Designing a minibinder for a DUF2958 domain-containing protein from Bacillota

Target sequence: MKLITKELEKLFEKYPIGSQDGLAGKAKVIAKFFNPTGVGTWIITEGNKLENGDYEMFGYCHLGDDEMAELGYVMLSELENLKLPFGLKVERDLYMPKDCDLIQAMKTTGITPPSYMLEDYEKEQNNDNMDYDY

Starting minibinder: MRSDEEVLEELRRYLEEHRESLRRIAREGLKMPEEEAVRLIALIKVRRLRGKVPKELIRRVEELVREVVR

A model of the two together, with the target as the first chain:
């Protein structure tokens, strides 16, 4: 099953690895991949297309344990090659809101965002509301 | 940048520290064979530790995973 579409290819071009450094929970989500048979969620915010056609992706990887969950790198081919029960495969969430940020995606997934990410997120929300005078 | 040996030693320590959780996650959460689940988690971790991970290091990570889950 192909996890990448032409729309996602354009999003990866817009958000290469490194492009959202410093945004933390405000980083825009490219895609959410998930295990349909249990736990396992990859919320992707950045990615590079490699010469062999694979994708190196960066995002929040929550594989069923809050303590072990972290921002990390995963290859698209590694997700495509996972063998799940009943011949099932990793799927892409088709109902993610457009322009969703990482914190929003975590909350809609039922993942509690880590405290450090929530603290920065609230500061940046306040900065986004600053008045501009000319 | 950390050497391959430093990364593999830190990865081994991490996987052994979490071994009980990894068994639970594999069987009850991810619902996949323990070796496959641990491999997935190990690759995410080693890429965080090293960044660019050449094919030879991936093979060594896979060997380490097999050792830890046995």

Every structure and binding outcome here comes from computational prediction, and nothing has been measured.

1. Q: Binder Gly29 forms a backbone hydrogen bond with target Val39, Ile44 rests on target Cys61, and Val46 has no steady contact. What do Gly29→Phe, Ile44→Ser and Val46→Ala do together? A: They are predicted to be severely damaging, so the starting sequence remains the working design. No reliable complex emerges, and blame cannot be assigned to one mutation.

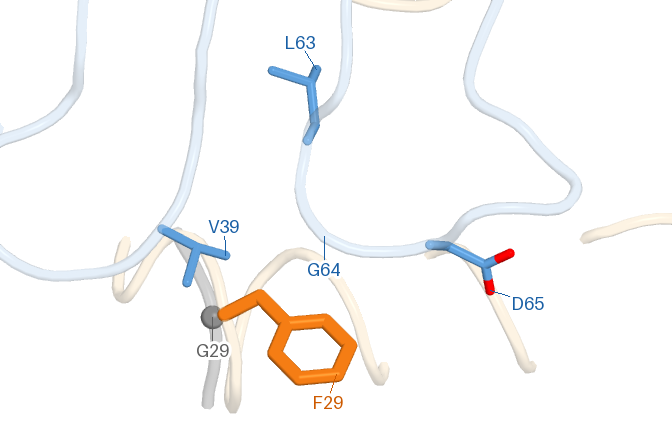
Gly29→Phe near target Val39, Leu63, Gly64 and Asp65, with the old side chain gray, the new one orange and target residues blue. Throughout, dashed lines are the polar contacts of just the one model drawn; a bond that most other predictions lack is treated as absent in the text.

2. Q: How does Gly29→Phe fare alone, at that backbone link to target Val39? A: The candidate is a much poorer predicted binder and is dropped. Phe29 keeps the hydrogen bond and packs against target Val39 and Gly64, but binder Lys31 loses target Pro85. Fitting a ring where glycine sat may disturb the neighboring loop in this sequence.

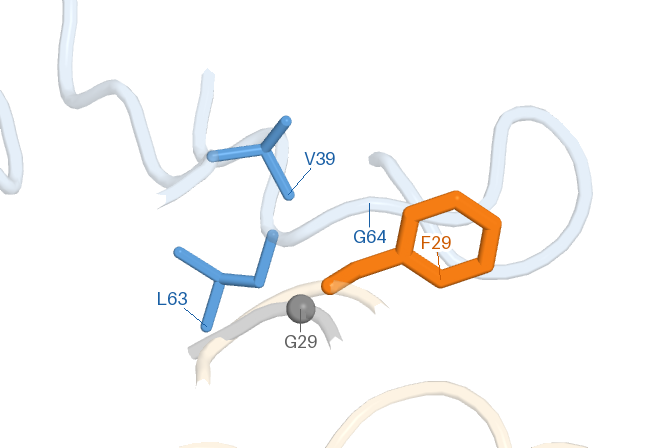
Gly29→Phe with target Val39, Leu63 and Gly64.

3. Q: Binder Arg48 lies along target Leu71, Gly72 and Tyr73, hydrogen bonding to the Leu71 backbone. What if Arg48→Lys joins Gly29→Phe and Ile44→Ser? A: A weaker binder is expected, and the working design stands. Phe29 packs as before, Ser44 bonds to the target Tyr73 backbone, and Lys48 keeps the Leu71 bond while pairing with target Glu70. These gains may not offset two losses: binder Arg24's salt bridge to target Asp65, and binder Leu40's contact with target Leu63.

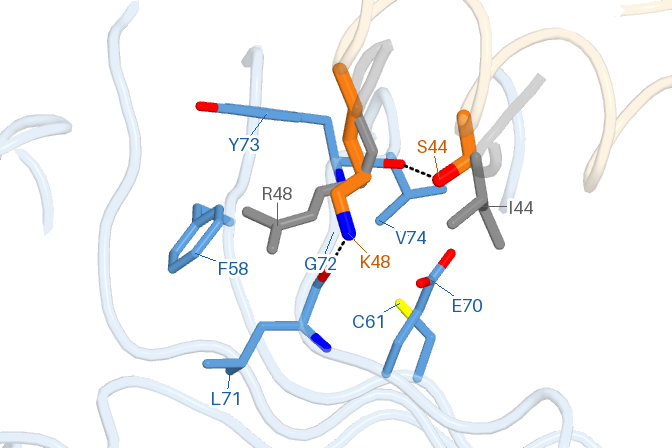
Arg48→Lys and Ile44→Ser with target Cys61 and the stretch from Glu70 to Val74.

4. Q: Binder Tyr14 and Leu22 both touch target Met68, while Met32 touches target Leu82. What follows from Tyr14→Phe, Leu22→Gln and Met32→Ile? A: The set is predicted to be neutral and is not kept. Phe14 still meets Met68, suggesting the hydroxyl is dispensable, while Gln22 only grazes it and Ile32 moves to target Leu84. Gains elsewhere, including a bond from binder Ser21 to target Asp65, may balance lost contacts at binder Leu30 and Glu36.

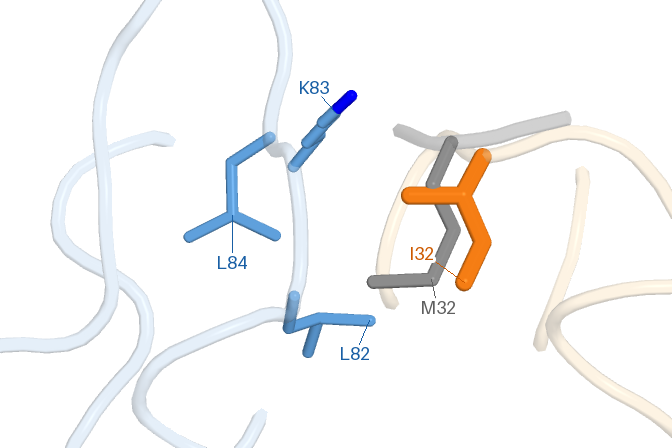
Met32→Ile with target Leu82, Lys83 and Leu84.

5. Q: Binder Leu22 packs against target Met68, Glu36 contacts target Leu82 and the Lys83 backbone, and Lys45 brushes target Glu70. How do Leu22→Ala, Glu36→Thr and Lys45→Arg fare? A: They are predicted to be deleterious and are discarded. Arg45 forms a salt bridge with Glu70, but Ala22 has no steady partner and Thr36 scarcely reaches Leu82. Shortening two contacting side chains may cost more than the charge pair returns.

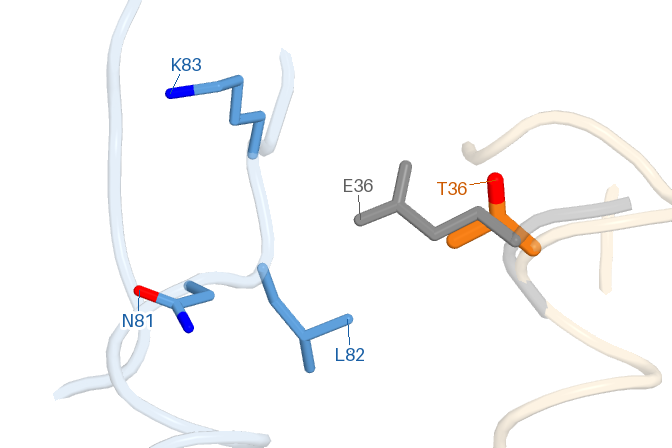
Glu36→Thr with target Asn81, Leu82 and Lys83.

6. Q: Binder Leu43 lightly touches target Glu78. What happens when Leu43→Glu accompanies Leu22→Phe and Glu36→Val, at the contacts with target Met68 and Leu82? A: A far weaker binder is expected, with no dependable pose, and the working design is unchanged. Repulsion between Glu43 and target Glu78 is plausible, though the mutations are not separated.

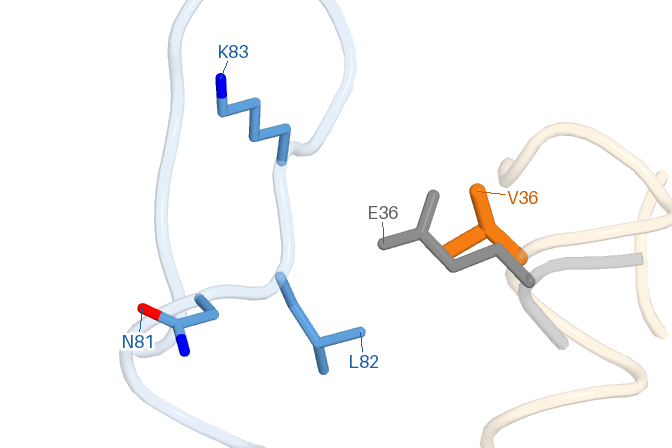
Glu36→Val with target Asn81, Leu82 and Lys83.

7. Q: What does Ile44→Ser do alone, replacing the binder side chain that rests on target Cys61? A: It is predicted to be damaging and is not adopted. Ser44 hydrogen bonds to the target Tyr73 backbone, but binder Leu40 loses target Leu63 and Leu82. In this sequence, one polar bond apparently cannot replace the hydrophobic packing.

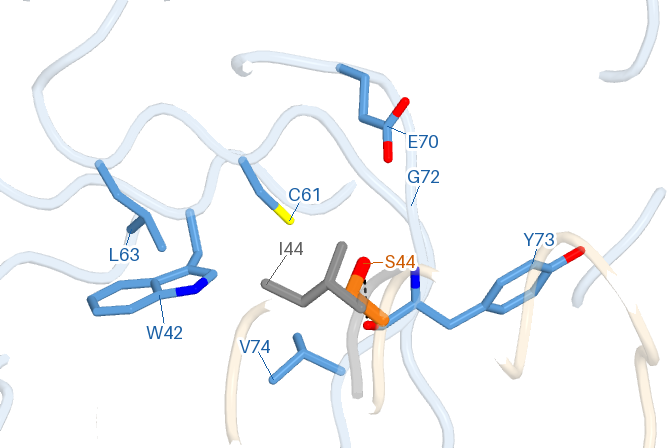
Ile44→Ser with target residues including Trp42, Cys61, Leu63 and Tyr73.

8. Q: Met32, in the loop between the binder's helices, leans on target Leu82. What is the effect of Met32→Val? A: The mutation is predicted to be advantageous, and this candidate becomes the working design. Val32 touches both target Leu82 and Leu84. Binder Ser21 gains a hydrogen bond to target Asp65, Lys31 bonds to the target Thr37 backbone, and Lys45 pairs with target Glu70. A compact, branched side chain probably seats the loop better against the two leucines.

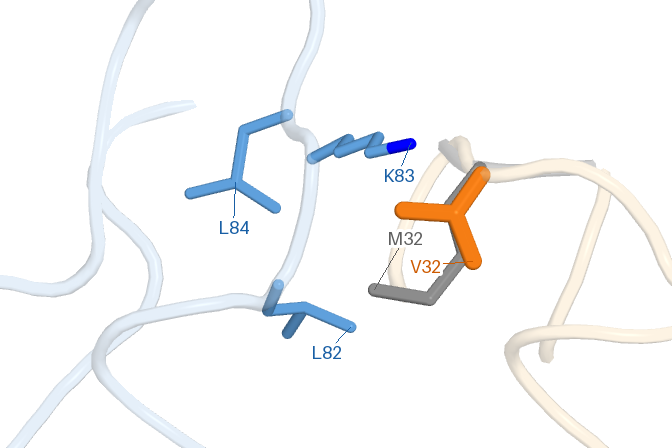
Met32→Val with target Leu82, Lys83 and Leu84.

9. Q: Binder Val32 now meets those leucines, Leu43 grazes target Glu78, and Ile44 sits on target Cys61. What do Val32→Met, Leu43→Val and Ile44→Val produce? A: A much poorer predicted binder results, without a trustworthy pose, and it is set aside. Restoring methionine gives up the previous gain, and two shorter, beta-branched residues may also weaken the second helix and its packing.

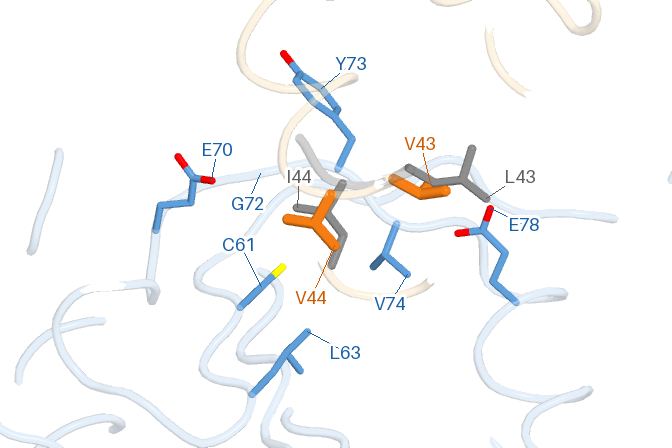
Ile44→Val and Leu43→Val with target residues including Cys61, Tyr73 and Glu78.

10. Q: Binder Glu36 contacts target Leu82 and Lys83, Leu40 packs against target Leu63 and Leu82, and Lys52 has no steady partner. How do Glu36→Thr, Leu40→Ile and Lys52→Pro fare? A: They are predicted to be tolerated, with no real gain, and are not carried forward. Thr36 hardly meets Leu82, Ile40 retains only Leu82, and Pro52 stays off the target. Binder Val32 also loses both leucines, so the contacts do not explain the even result.

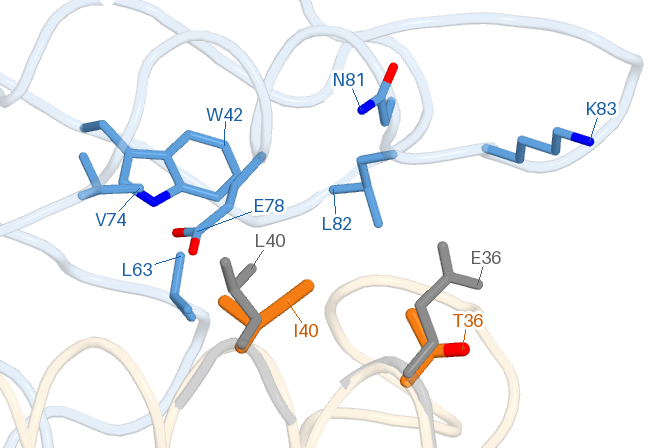
Leu40→Ile and Glu36→Thr with target residues including Leu63, Leu82 and Lys83.

11. Q: What does Val32→Lys do at the binder's contact with target Leu82 and Leu84? A: It is predicted to be strongly deleterious, so valine stays. Lys32 touches Leu82 and bonds to the target Lys83 backbone, but gives up Leu84. Binder Leu30 shifts to target Val39, losing Asn35 and Leu63. A long, charged side chain seems ill suited to this greasy patch.

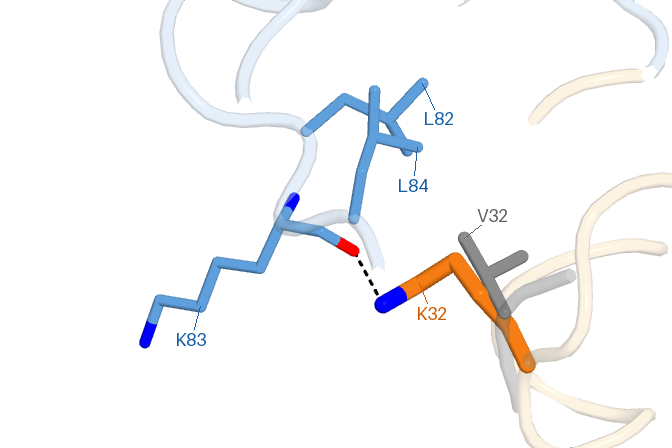
Val32→Lys with target Leu82, Lys83 and Leu84.

12. Q: Binder Gly29 bonds to target Val39, Glu36 contacts target Leu82 and Lys83, and Ile44 touches target Cys61. With Val32 in place, what do Gly29→Phe, Glu36→Asp and Ile44→Ser do? A: This candidate is expected to be a stronger binder and becomes the working design. Phe29 keeps its Val39 bond, adds a backbone bond to target Asn35, and covers target Val39, Leu63 and Gly64. Ser44 bonds to the target Tyr73 backbone, Asp36 only skims Leu82, and binder Arg48 gains a salt bridge to target Glu70. Binder Leu40 leaves Leu63, so the ring may take over that packing. Phe29 and Ser44 each hurt the starting sequence; their value apparently depends on context, and no single mutation can be credited.

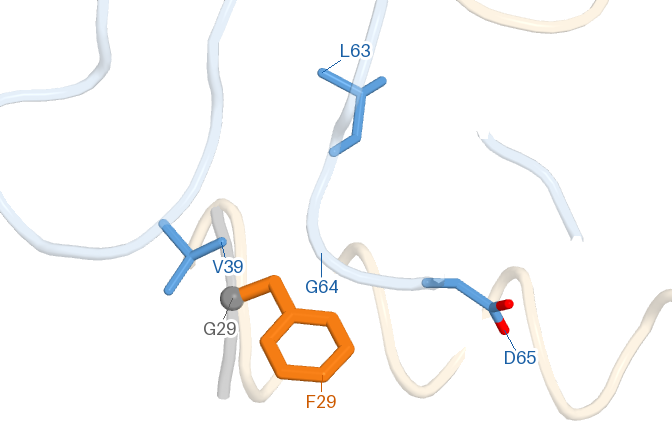
Gly29→Phe with target Val39, Leu63, Gly64 and Asp65.

13. Q: Gly51, in a binder loop, just brushes target Glu56. What comes of Gly51→Ala? A: It is predicted to be neutral, and glycine is retained. Ala51 makes no steady contact, although binder Leu43 now packs against target Glu78. The position probably lies too far out for a methyl group to matter.

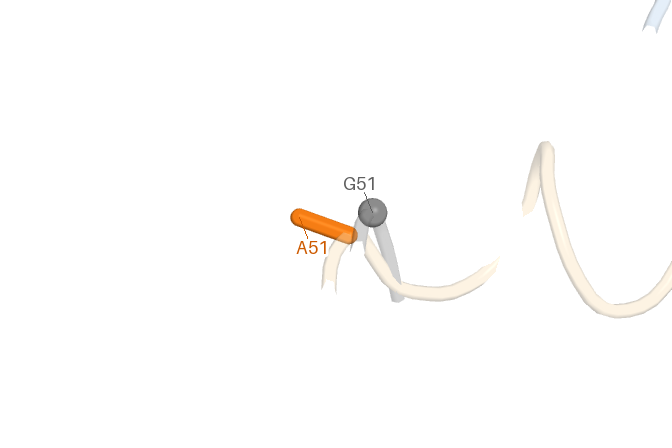
Gly51→Ala, with no target residue close enough to draw.

14. Q: Binder Lys31 rests on target Pro85, Gly51 is near target Glu56, and Arg47 lies against target Tyr73 and Met75 while pairing with Glu78. What about Lys31→Ser, Arg47→Gln and Gly51→Leu? A: The trio is predicted to be highly damaging and is rejected. No convincing complex is modelled. Glutamine cannot form Arg47's salt bridge, a likely cost, but the other mutations may contribute.

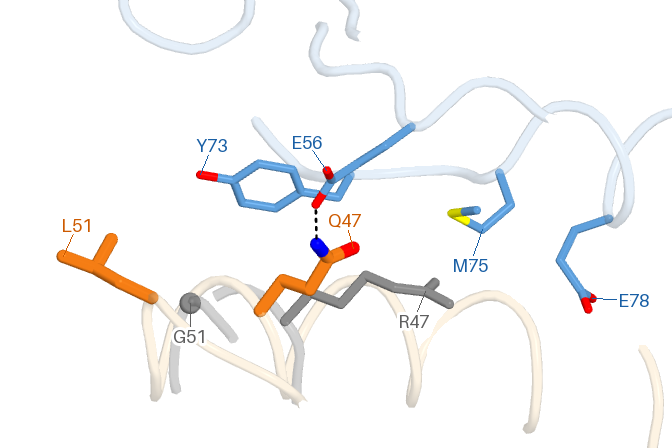
Arg47→Gln and Gly51→Leu with target Glu56, Tyr73, Met75 and Glu78.

15. Q: Binder Ser21 grazes target Asp65 and Met68, while Leu40 and Arg47 both contact target Glu78. How do Ser21→Pro, Leu40→Arg and Arg47→Glu fare? A: The candidate is expected to bind far more weakly and is dropped, its placement uncertain. Glu47 would put like charges together at Glu78, and proline could distort the first helix.

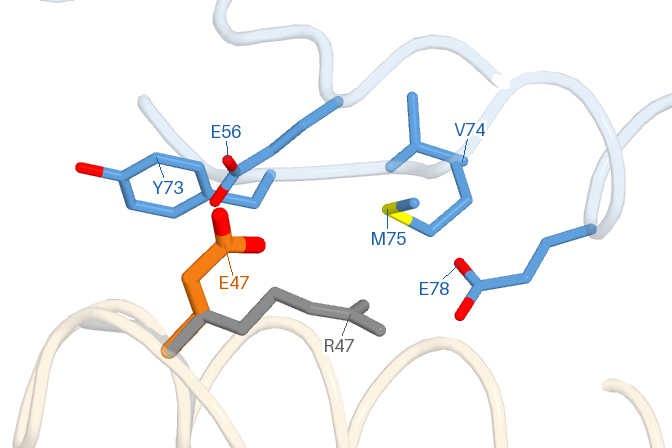
Arg47→Glu, laid onto the earlier design's pose, with target Glu56, Tyr73, Met75 and Glu78.

16. Q: Binder Phe29 covers target Val39, Leu63 and Gly64, Leu30 contacts target Asn35 and Leu63, and Leu40 meets target Glu78. What do Phe29→Tyr, Leu30→Glu and Leu40→Ala do? A: They give a much poorer predicted binder with no credible pose, so the working design holds. A hydroxyl and a charge may be unwelcome around Leu63, while alanine offers less packing surface.

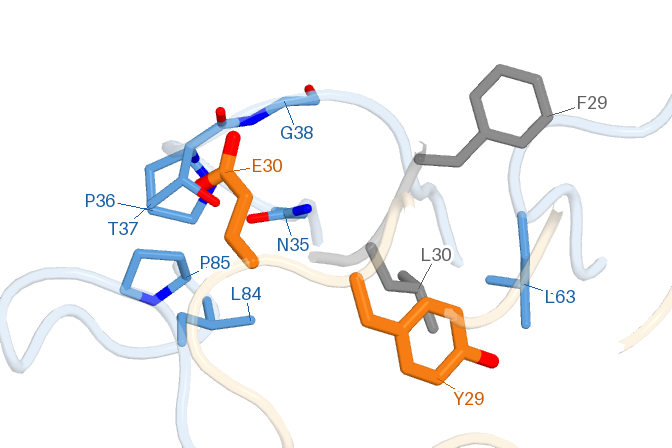
Phe29→Tyr and Leu30→Glu, laid onto the earlier design's pose, near target Asn35, Leu63 and Pro85.

17. Q: Binder Leu40 and Leu43 lie by target Glu78, and Arg48 contacts the target from Glu70 to Tyr73. What is the result of Leu40→Thr, Leu43→Gly and Arg48→Glu? A: The combination is predicted to be severely deleterious and is not kept. No pose is reliable. Glu48 could repel target Glu70, and glycine may loosen the second helix, though neither effect is isolated.

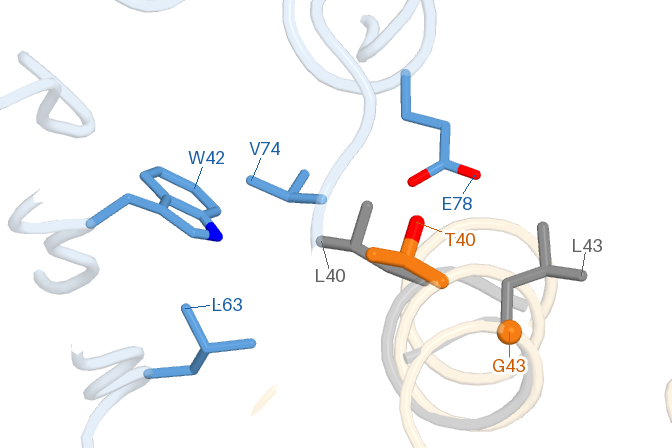
Leu40→Thr and Leu43→Gly, laid onto the earlier design's pose, with target Trp42, Leu63, Val74 and Glu78.

The best design is candidate 12, carrying Gly29→Phe, Met32→Val, Glu36→Asp and Ile44→Ser. It is a far better predicted binder than the start, with a confidently modelled interface.

Final sequence: MRSDEEVLEELRRYLEEHRESLRRIAREFLKVPEEDAVRLIALSKVRRLRGKVPKELIRRVEELVREVVR

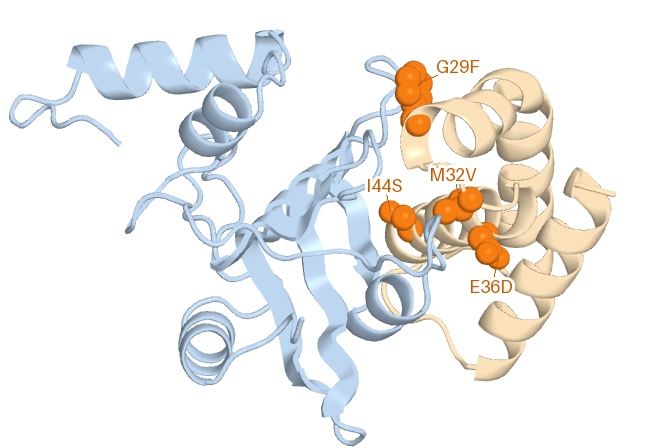
The final complex, with the target pale blue, the binder pale orange and side chains that differ from the start as orange spheres.

The predictions favor hydrophobic cover for the target's exposed nonpolar residues: binder Phe29, Leu30 and Ile41 around target Leu63, Val32 against target Leu82, and Tyr14, His18, Leu22 and Ile25 around target Met68. Backbone hydrogen bonds from binder residues 29 and 30 to target Asn35 and Val39 add to this packing.

On the second helix, they favor long, positive side chains, with binder Arg47 and Arg48 flanking target Tyr73 and pairing with target Glu78 and Glu70. Binder Ser44 bonds to the Tyr73 backbone, but it and Phe29 are favored only together with Val32 and Asp36.

The predictions argue against lysine at binder position 32. More tentatively, since these mutations come only in groups, they disfavor acidic residues at binder positions 30, 43, 47 and 48, and proline or glycine substitutions within the helices.